# Fitting a helical minibinder to a DUF4864 protein

A tyrosine lies on a strand near the end of this target, with a proline beside it and a patch of nonpolar helical surface nearby. The target is a DUF4864 domain-containing protein from Alphaproteobacteria, and its partner here was a 77-residue minibinder. All structures and binding outcomes below are computed predictions, not assay results.

Target sequence: MRVFLLTLVVVFAATSAKADNSLPETETAAIRTVIQDQLDAFNRDDGVRAFSHASPDIQGIFQTVEVFMTMVRSGYQPVYRSARHEFGQLHVVDGEPIQEVYVTGQDGMAALAVYTMQQQPDGTWKINGCSLYPVPDVSV

Starting binder: MKTLEELREEFREEVEEASKEFPEYKGTFDFNYKAVEELYKELEKSDMSPEEKREVMKRFLMLKRRLFAKIREEKER

A model of the two together, with the target as the first chain:
């Protein structure tokens, strides 16, 4: 059974990051740095920096820092005010890296945030989407 | 042009339909509907124009619908 966490990872191929189902560790680290920098920016209400990590497509959708921050504050509360985060798996689906991040909001709400990443022509990474899922009970 | 409330109600109906079709994902659908409810509350209180509020909601719903589409693909093939 395929879980929604996009566990469809098929390839342990060589390091061609743009076409492969896997990424080099340096690119994985770069992706995680971008996500962490945005989480930190949200916590200090640095909307300009937080918005700068959004891909051109996302920036086009929300158009301004003000609208973007309103959306995140209201609809992505554990990401907007994260107390801690833990990186999970990274998978490449149809050439697009997907990074799982377990976030706990400052209000104690836990969520699985699934980030879709987009590489820019200059090689840097931007956030092209974020989907929130409830975190299962960890009574195991 | 749909009102802010009509946009929210339309999505609520989508959540109900999705939950019936894929009951094992009801928790995920409800979690994301709660996020839409919180955005609705914040937009109602904001100083944004009615047009700006509708645009923010429409764009947020587009992202939620992308999530629901991924769930549907996973279940189908």
């Amino acid at each position: 059974m395929r879980v929604f966490l996009l566990t469809l990872v098929v390839v342990f191929a060589a390091t061609s990051a743009k076409a492969d189902n896997s990424l080099p560790e340096t690119e994985t680290a770069a992706i995680r740095t971008v996500i962490q920098d945005q989480l930190d920016a949200f916590n200090r209400d640095d909307g300009v920096r937080a918005f700068s990590h959004a891909s051109p497509d996302i920036q086009g959708i929300f158009q301004t820092v003000e609208v973007f921050m309103t959306m995140v504050r209201s609809g992505y509360q554990p990401v907007y005010r994260s107390a801690r985060h833990e990186f999970g798996q990274l998978h490449v689906v149809d050439g697009e890296p997907i990074q799982e991040v377990y976030v706990t909001g400052q209000d104690g709400m836990a969520a699985l945030a699934v980030y879709t990443m987009q590489q820019q022509p200059d090689g840097t990474w931007k956030i092209n989407g974020c989907s929130l899922y409830p975190v299962p009970d960890v009574s195991v | 042009m749909k009102t802010l409330e009509e946009l929210r109600e339309e999505f609520r109906e989508e959540v109900e339909e999705a939950s019936k079709e894929f009951p094992e994902y009801k928790g995920t659908f409800d979690f994301n509907y709660k996020a839409v409810e919180e955005l609705y509350k914040e937009l109602e209180k904001s100083d944004m124009s009615p047009e700006e509020k509708r645009e923010v909601m429409k764009r947020f719903l587009m992202l939620k619908r992308r999530l629901f589409a991924k769930i549907r693909e996973e279940k189908e093939r």

The binder's second and third helices began against the target's Tyr133 strand and the helices bearing Phe62 and Met71. Each trial altered the running best, and its replacements were carried forward only if the variant ranked better. Throughout, replaced residues belong to the binder and the residues they touch belong to the target.

## The nonpolar face

Trial 1 changed leucine 43 to alanine, arginine 59 to glutamate and leucine 67 to phenylalanine. Leu43 had no lasting contact, Arg59 lay against Ile61 and Phe62 with a hydrogen bond to the Ile61 backbone, and Leu67 met Ser131 and Tyr133. The variant ranked worse than the start. It could not be placed reliably on the target, leaving the cause open.

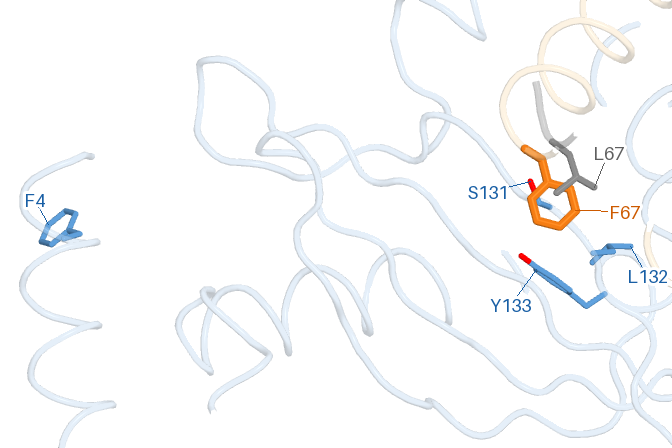
Leucine 67 to phenylalanine near target Ser131 and Tyr133, with the old side chain gray, the new one orange and target residues blue. Throughout, dashed lines are the polar contacts of just the one model drawn; the text counts only contacts that most of the models share.

Trial 2 combined asparagine 32 to proline, methionine 48 to isoleucine and phenylalanine 60 to arginine. Asn32 had hydrogen-bonded to the Leu132 backbone, Met48 touched Val67, and Phe60 covered Met71, Gly75 and Tyr76. Together they were predicted to impair binding. No dependable pose emerged, though proline in a helix and a charge on a nonpolar patch were both plausible liabilities.

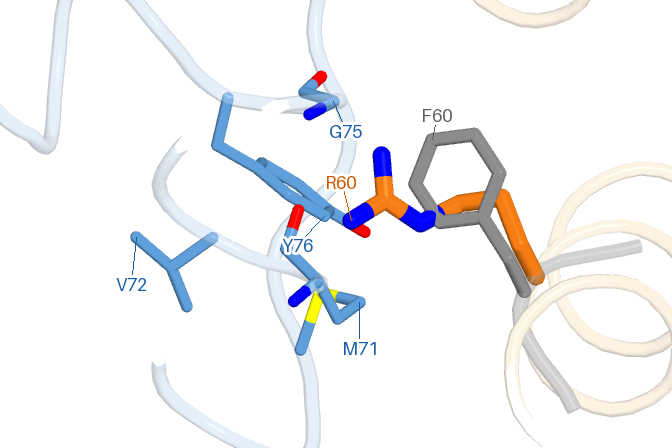
Phenylalanine 60 to arginine, laid onto the earlier pose beside target Met71, Gly75 and Tyr76.

In trial 3, phenylalanine 60 to tyrosine came with arginine 66 to alanine and lysine 70 to leucine. While Phe60 sat on the Met71 patch, Arg66 only grazed Ile61 and Asn128, and Lys70 grazed Thr116. This design ranked worse. Its placement was uncertain, so a cost from burying tyrosine's hydroxyl is only a guess.

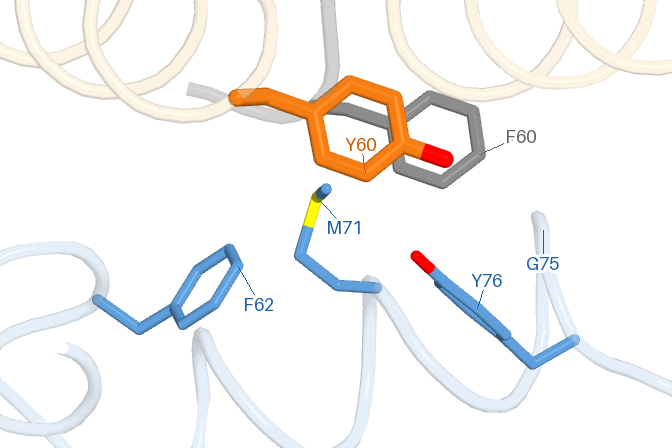
Phenylalanine 60 to tyrosine among target Phe62, Met71, Gly75 and Tyr76.

Trial 4 paired phenylalanine 31 to serine with isoleucine 71 to leucine. Phe31 had spread across Met109, Ala111, Leu132, Tyr133 and Pro134, whereas Ile71 had no regular partner. The variant was predicted to bind worse and lacked a reliable pose. Serine probably offered too little nonpolar surface to stand in for the ring.

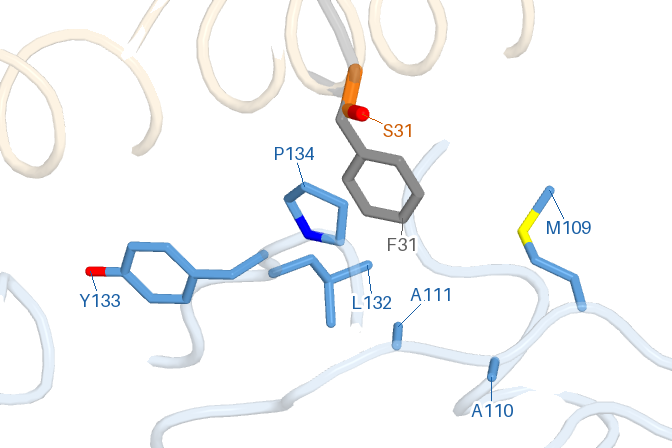
Phenylalanine 31 to serine, laid onto the earlier pose near target Met109, Leu132, Tyr133 and Pro134.

## Around the target's Ser74 and Ser131

Trial 5 changed glycine 27 to glutamate and glutamate 42 to aspartate. Gly27 had scarcely reached Pro134, and Glu42 rested on Ser74. The pair was predicted to improve binding and was kept. Glu27 now leaned on Pro134, and Asp42 added a hydrogen bond to Ser74. Either contact may have helped, as may removing a flexible glycine from a helix.

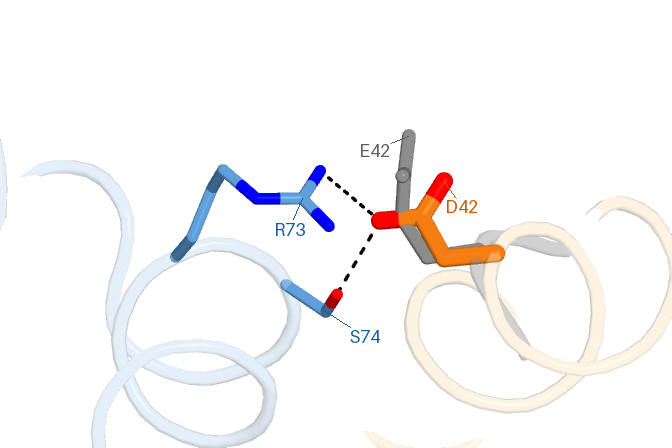
Glutamate 42 to aspartate beside target Arg73 and Ser74.

Trial 6 brought glutamate 44 to lysine, at a position without steady contact, and leucine 67 to aspartate, where leucine had touched Ser131 and Tyr133. It ranked better and became the running best. The binder shifted and Asp67 hydrogen-bonded to Ser131, while Lys44 remained unengaged. The serine hydroxyl likely suited a polar neighbor.

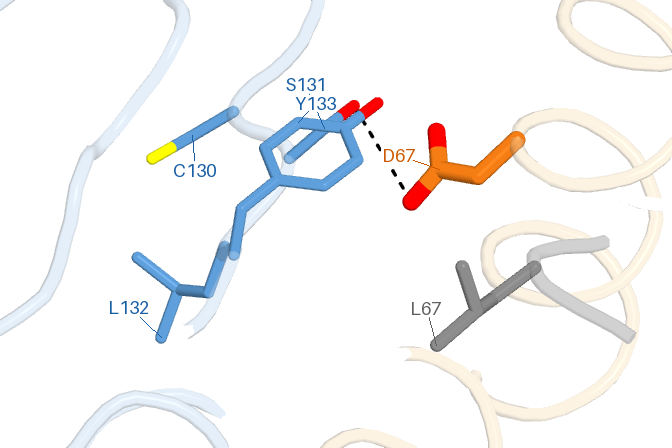
Leucine 67 to aspartate along target Cys130 through Tyr133.

Trial 7 tried methionine 48 to tryptophan and phenylalanine 60 to glutamine. Met48 by then only brushed Val67 and Thr70, and Phe60 still covered Met71, Gly75 and Tyr76. The replacements were predicted to destabilize the complex. In a shifted pose, Trp48 met Val67 and Thr70 and hydrogen-bonded to Glu66, and binder Asp42 gained a salt bridge to target Arg73. Gln60, however, retained only Met71, suggesting that the gains could not repay the lost aromatic packing.

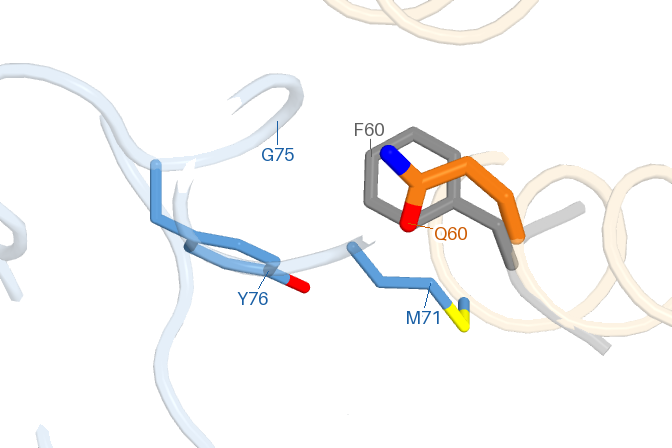
Phenylalanine 60 to glutamine near target Met71, Gly75 and Tyr76.

## The strand and its neighboring proline

Trial 8 changed glutamate 38 to asparagine, methionine 62 to lysine and aspartate 67 to glutamine. Glu38 had skimmed Ser74, Met62 lay on Ile61, and Asp67 bonded to Ser131. The design was predicted to bind better, and all three carried forward. Asn38 and Lys62 kept their predecessors' contacts, while Gln67 touched Ser131 and Tyr133 and hydrogen-bonded to the Leu132 backbone. Glutamine's longer reach may have helped, but the pose also moved, and binder Arg66 formed a salt bridge with target Asp57.

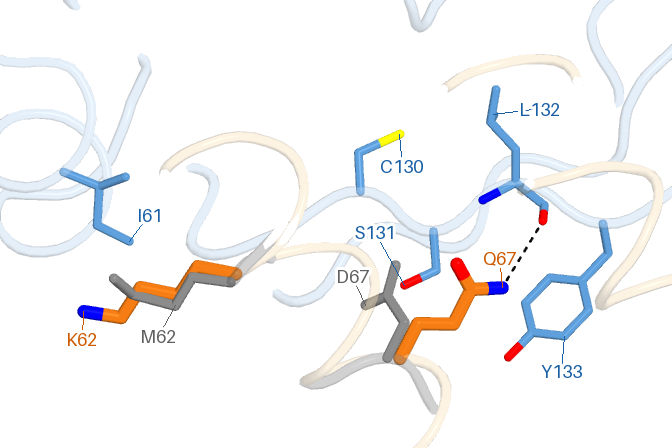
Aspartate 67 to glutamine and methionine 62 to lysine, with target Ile61, Ser131, Leu132 and Tyr133.

Trial 9 joined glutamate 27 to glutamine with asparagine 38 to phenylalanine. Glu27 had rested on Pro134, and Asn38 lightly touched Ser74. The variant ranked far worse. Gln27 nearly lost Pro134, while Phe38 settled against Gln77. Looser contact at the proline and a nonpolar ring beside a polar residue may both have hurt, though they hardly explain so large a drop.

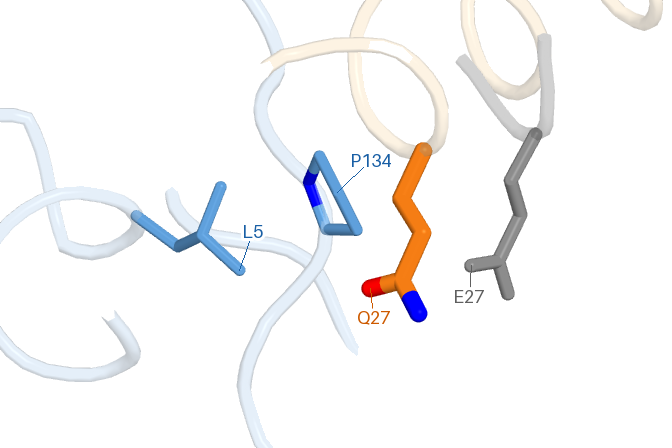
Glutamate 27 to glutamine near target Leu5 and Pro134.

Trial 10 changed phenylalanine 31 to leucine, glutamate 52 to lysine and arginine 59 to alanine. Phe31 had contacted Ala111 and Leu132 through Pro134, Glu52 had no steady partner, and Arg59 packed against and hydrogen-bonded to Ile61, Phe62 and Gln63. The set was predicted to stabilize the complex and was retained. Leu31 gave up only Ala111, Lys52 grazed Val67, and Ala59 still met Ile61 and Phe62. Arginine's hydrogen bonds were apparently dispensable, perhaps because a methyl group fitted this nonpolar spot comfortably.

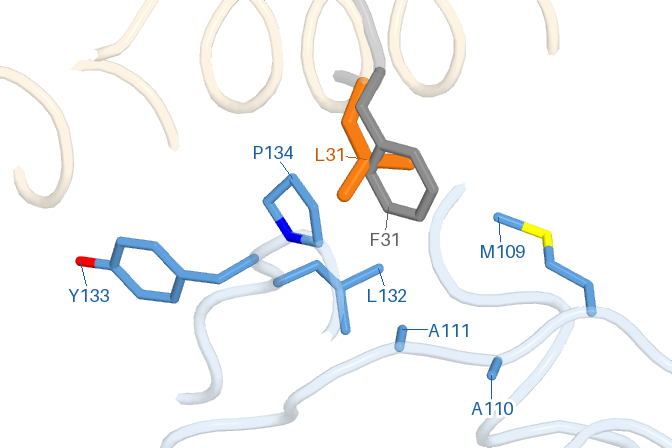
Phenylalanine 31 to leucine beside target Ala111, Leu132, Tyr133 and Pro134.

## Between the target's Phe62 and the strand

Trial 11 tried alanine 59 to asparagine and glutamine 67 to leucine. Ala59 had sat on Ile61 and Phe62, and Gln67 engaged Ser131, Leu132 and Tyr133. Predicted binding was far worse. Asn59 bonded to the Ile61 backbone but left Phe62, and Leu67 kept only Tyr133. Each position probably received the chemistry better suited to the other, polar at the helix and nonpolar at the strand.

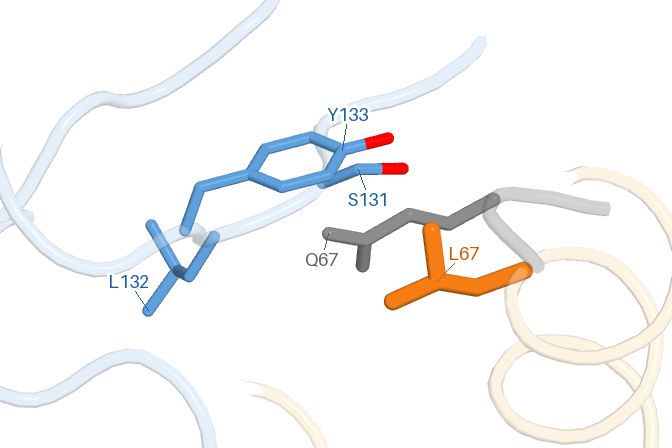
Glutamine 67 to leucine against target Ser131, Leu132 and Tyr133.

Trial 12 combined leucine 31 to isoleucine, asparagine 38 to histidine and leucine 63 to tyrosine. Leu31 had covered Leu132 through Pro134, Asn38 brushed Ser74, and Leu63 met Phe62. This design ranked far worse. His38 still brushed Ser74, and Tyr63 reached Ile58, Ile61, Phe62 and Gly129 and bonded to the Cys130 backbone. But the binder moved, Ile31 left the strand, and binder Asn32 lost its bond to target Leu132. The new contacts seemingly came at the second helix's expense.

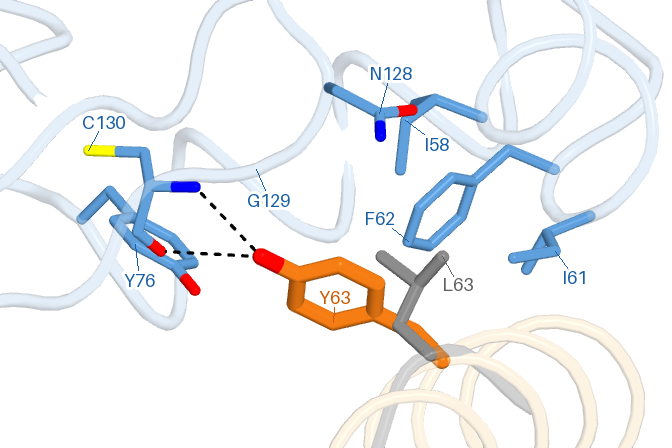
Leucine 63 to tyrosine near target Ile58, Phe62 and Cys130, with the old binder laid onto the new pose.

Trial 13 made a single replacement, alanine 59 to methionine, opposite Ile61 and Phe62. It was predicted to impair binding. Methionine touched the same residues, so its longer, more flexible chain likely added a cost without finding new partners.

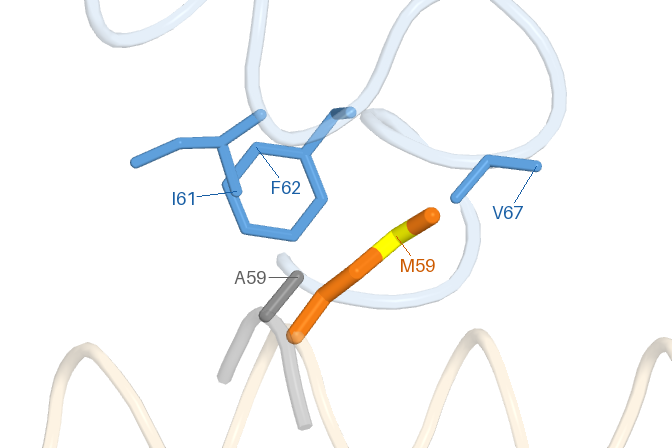
Alanine 59 to methionine beside target Ile61, Phe62 and Val67.

In trial 14, leucine 31 to methionine altered the contact with Leu132 through Pro134, and leucine 63 to alanine the contact with Phe62. The variant ranked worse. Met31 added Ala111, but Ala63 lost Phe62 and merely skimmed Tyr76. The pose shifted, and binder Arg66 parted from target Asp57. Alanine may have been too short to fill leucine's space.

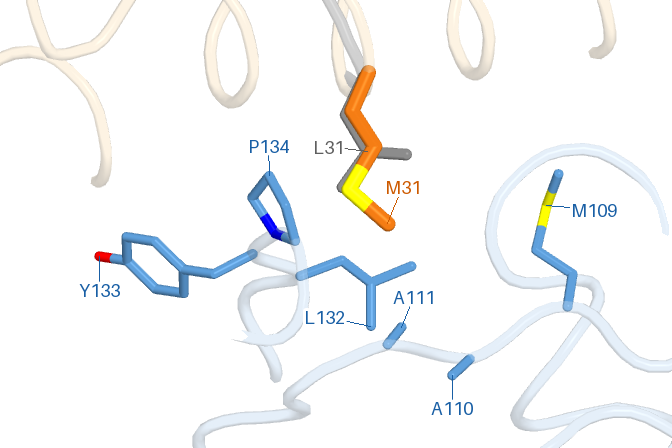
Leucine 31 to methionine near target Ala111, Leu132, Tyr133 and Pro134.

## Across the target's helices

Trial 15 changed asparagine 32 to tryptophan, alanine 35 to leucine and leucine 39 to tyrosine. Their respective partners had been the Leu132 backbone, Gly75 and Ser74. The design was predicted to bind worse. Each new residue kept its partner and added another: Tyr133, Leu132 and Met71, in that order. Meanwhile binder Gln67 swapped its bond to the target's Leu132 backbone for one to Ser131, so the added bulk may have disturbed an existing fit.

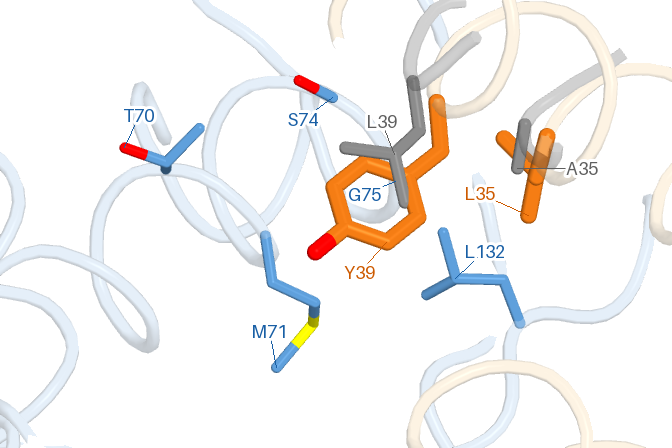
Leucine 39 to tyrosine and alanine 35 to leucine, with target Met71, Ser74, Gly75 and Leu132.

Trial 16 brought leucine 43 to isoleucine, leucine 63 to isoleucine and lysine 64 to proline. Leu63 had rested on Phe62, while Leu43 and Lys64 made glancing contact with Thr70 and Tyr76, respectively. The set was predicted to destabilize the complex greatly. Both isoleucines preserved those contacts, but Pro64 had no steady partner, and binder Asn32 lost its bond to target Leu132. Proline, which lacks a backbone amide hydrogen, probably distorted the third helix.

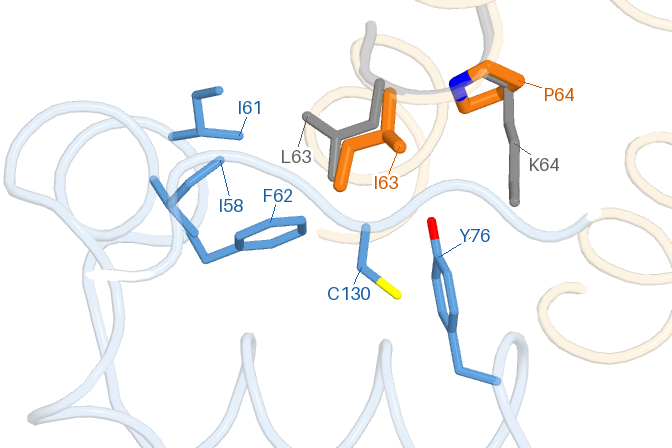
Leucine 63 to isoleucine and lysine 64 to proline near target Ile58, Phe62 and Tyr76.

Trial 17 tested alanine 59 to threonine alone, at the contact with Ile61 and Phe62. It ranked far worse. Threonine kept both partners, but the binder shifted and its Arg66 lost the salt bridge to target Asp57. A side chain branching so near the backbone may have been hard to accommodate.

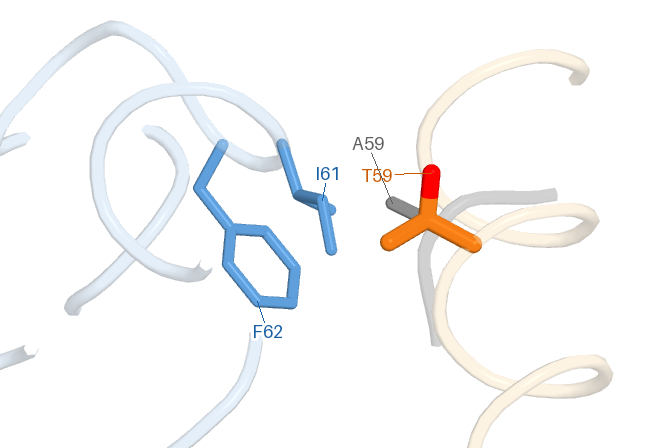
Alanine 59 to threonine against target Ile61 and Phe62.

Trial 18 changed only glutamate 55 to glutamine, where there had been no lasting contact. The replacement was predicted to improve binding and was kept. Gln55 lightly touched Phe62, Gln63 and Val67, and binder Val56 gained packing against target Met71. Removing a charge beside this largely nonpolar surface likely let the helix sit more snugly.

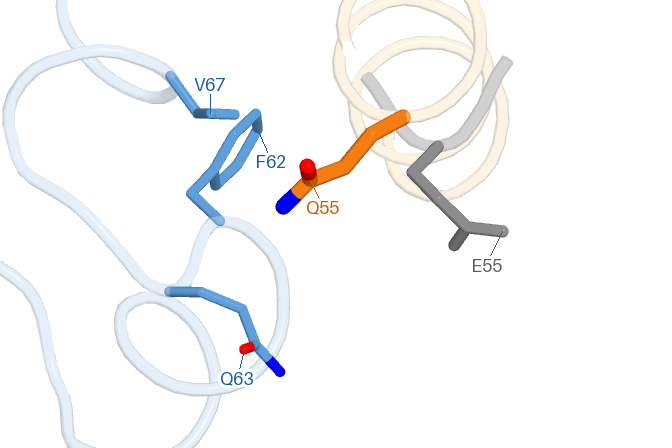
Glutamate 55 to glutamine near target Phe62, Gln63 and Val67.

Trial 19 paired tyrosine 25 to glutamine, in a loop without steady target contact, with leucine 63 to phenylalanine, opposite Phe62. The variant ranked worse. Gln25 stayed unengaged, while Phe63 added Ile58, Tyr76 and Gly129. Binder Val56 lost target Met71, and binder Arg66 traded its salt bridge for hydrogen bonds to target Asn128. The larger ring may have unsettled its neighbors.

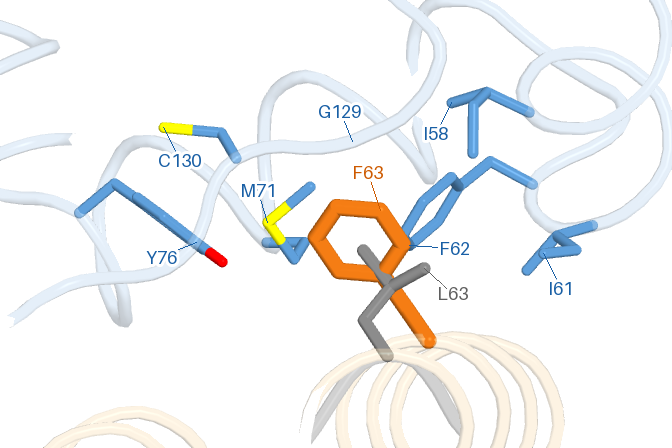
Leucine 63 to phenylalanine among target Ile58, Phe62, Tyr76 and Gly129.

## The whole interface

The overall best came from trial 18. It ranked far better than the start, had a confidently predicted interface, and carried the new residues Glu27, Leu31, Asn38, Asp42, Lys44, Lys52, Gln55, Ala59, Lys62 and Gln67.

Final binder: MKTLEELREEFREEVEEASKEFPEYKETFDLNYKAVENLYKDLKKSDMSPEKKRQVMKAFLKLKRRQFAKIREEKER

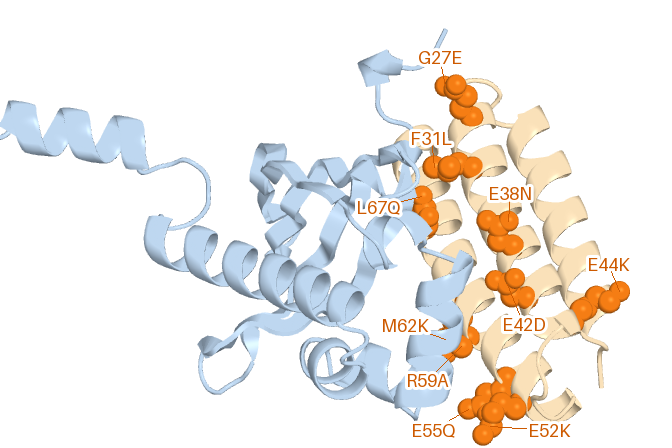
The final complex, with the target pale blue, the binder pale orange and side chains that differ from the start as orange spheres.

The predictions favored a nonpolar center of carefully sized binder residues: Phe60 over the target's Met71, Gly75 and Tyr76, Leu31 against Leu132 through Pro134, Leu63 on Phe62, and a small Ala59 beside Ile61 and Phe62. Around it, they favored hydrogen bonds from binder Asn32 and Gln67 to the target's Leu132 backbone, and from binder Asp42 to target Ser74. Binder Gln55 supplied a neutral edge, while binder Lys52 and Arg66 paired with target Glu66 and Asp57.

Only positions 55 and 59 were tested alone, so the other preferences are more tentative. On the binder, the predictions argued against enlarging Ala59, putting polar groups at 60, making 63 much larger or smaller, and placing proline in the contacting helices. Above all, they favored preserving the central packing and the hydrogen bonds to the strand over adding bulky side chains that reached more of the target.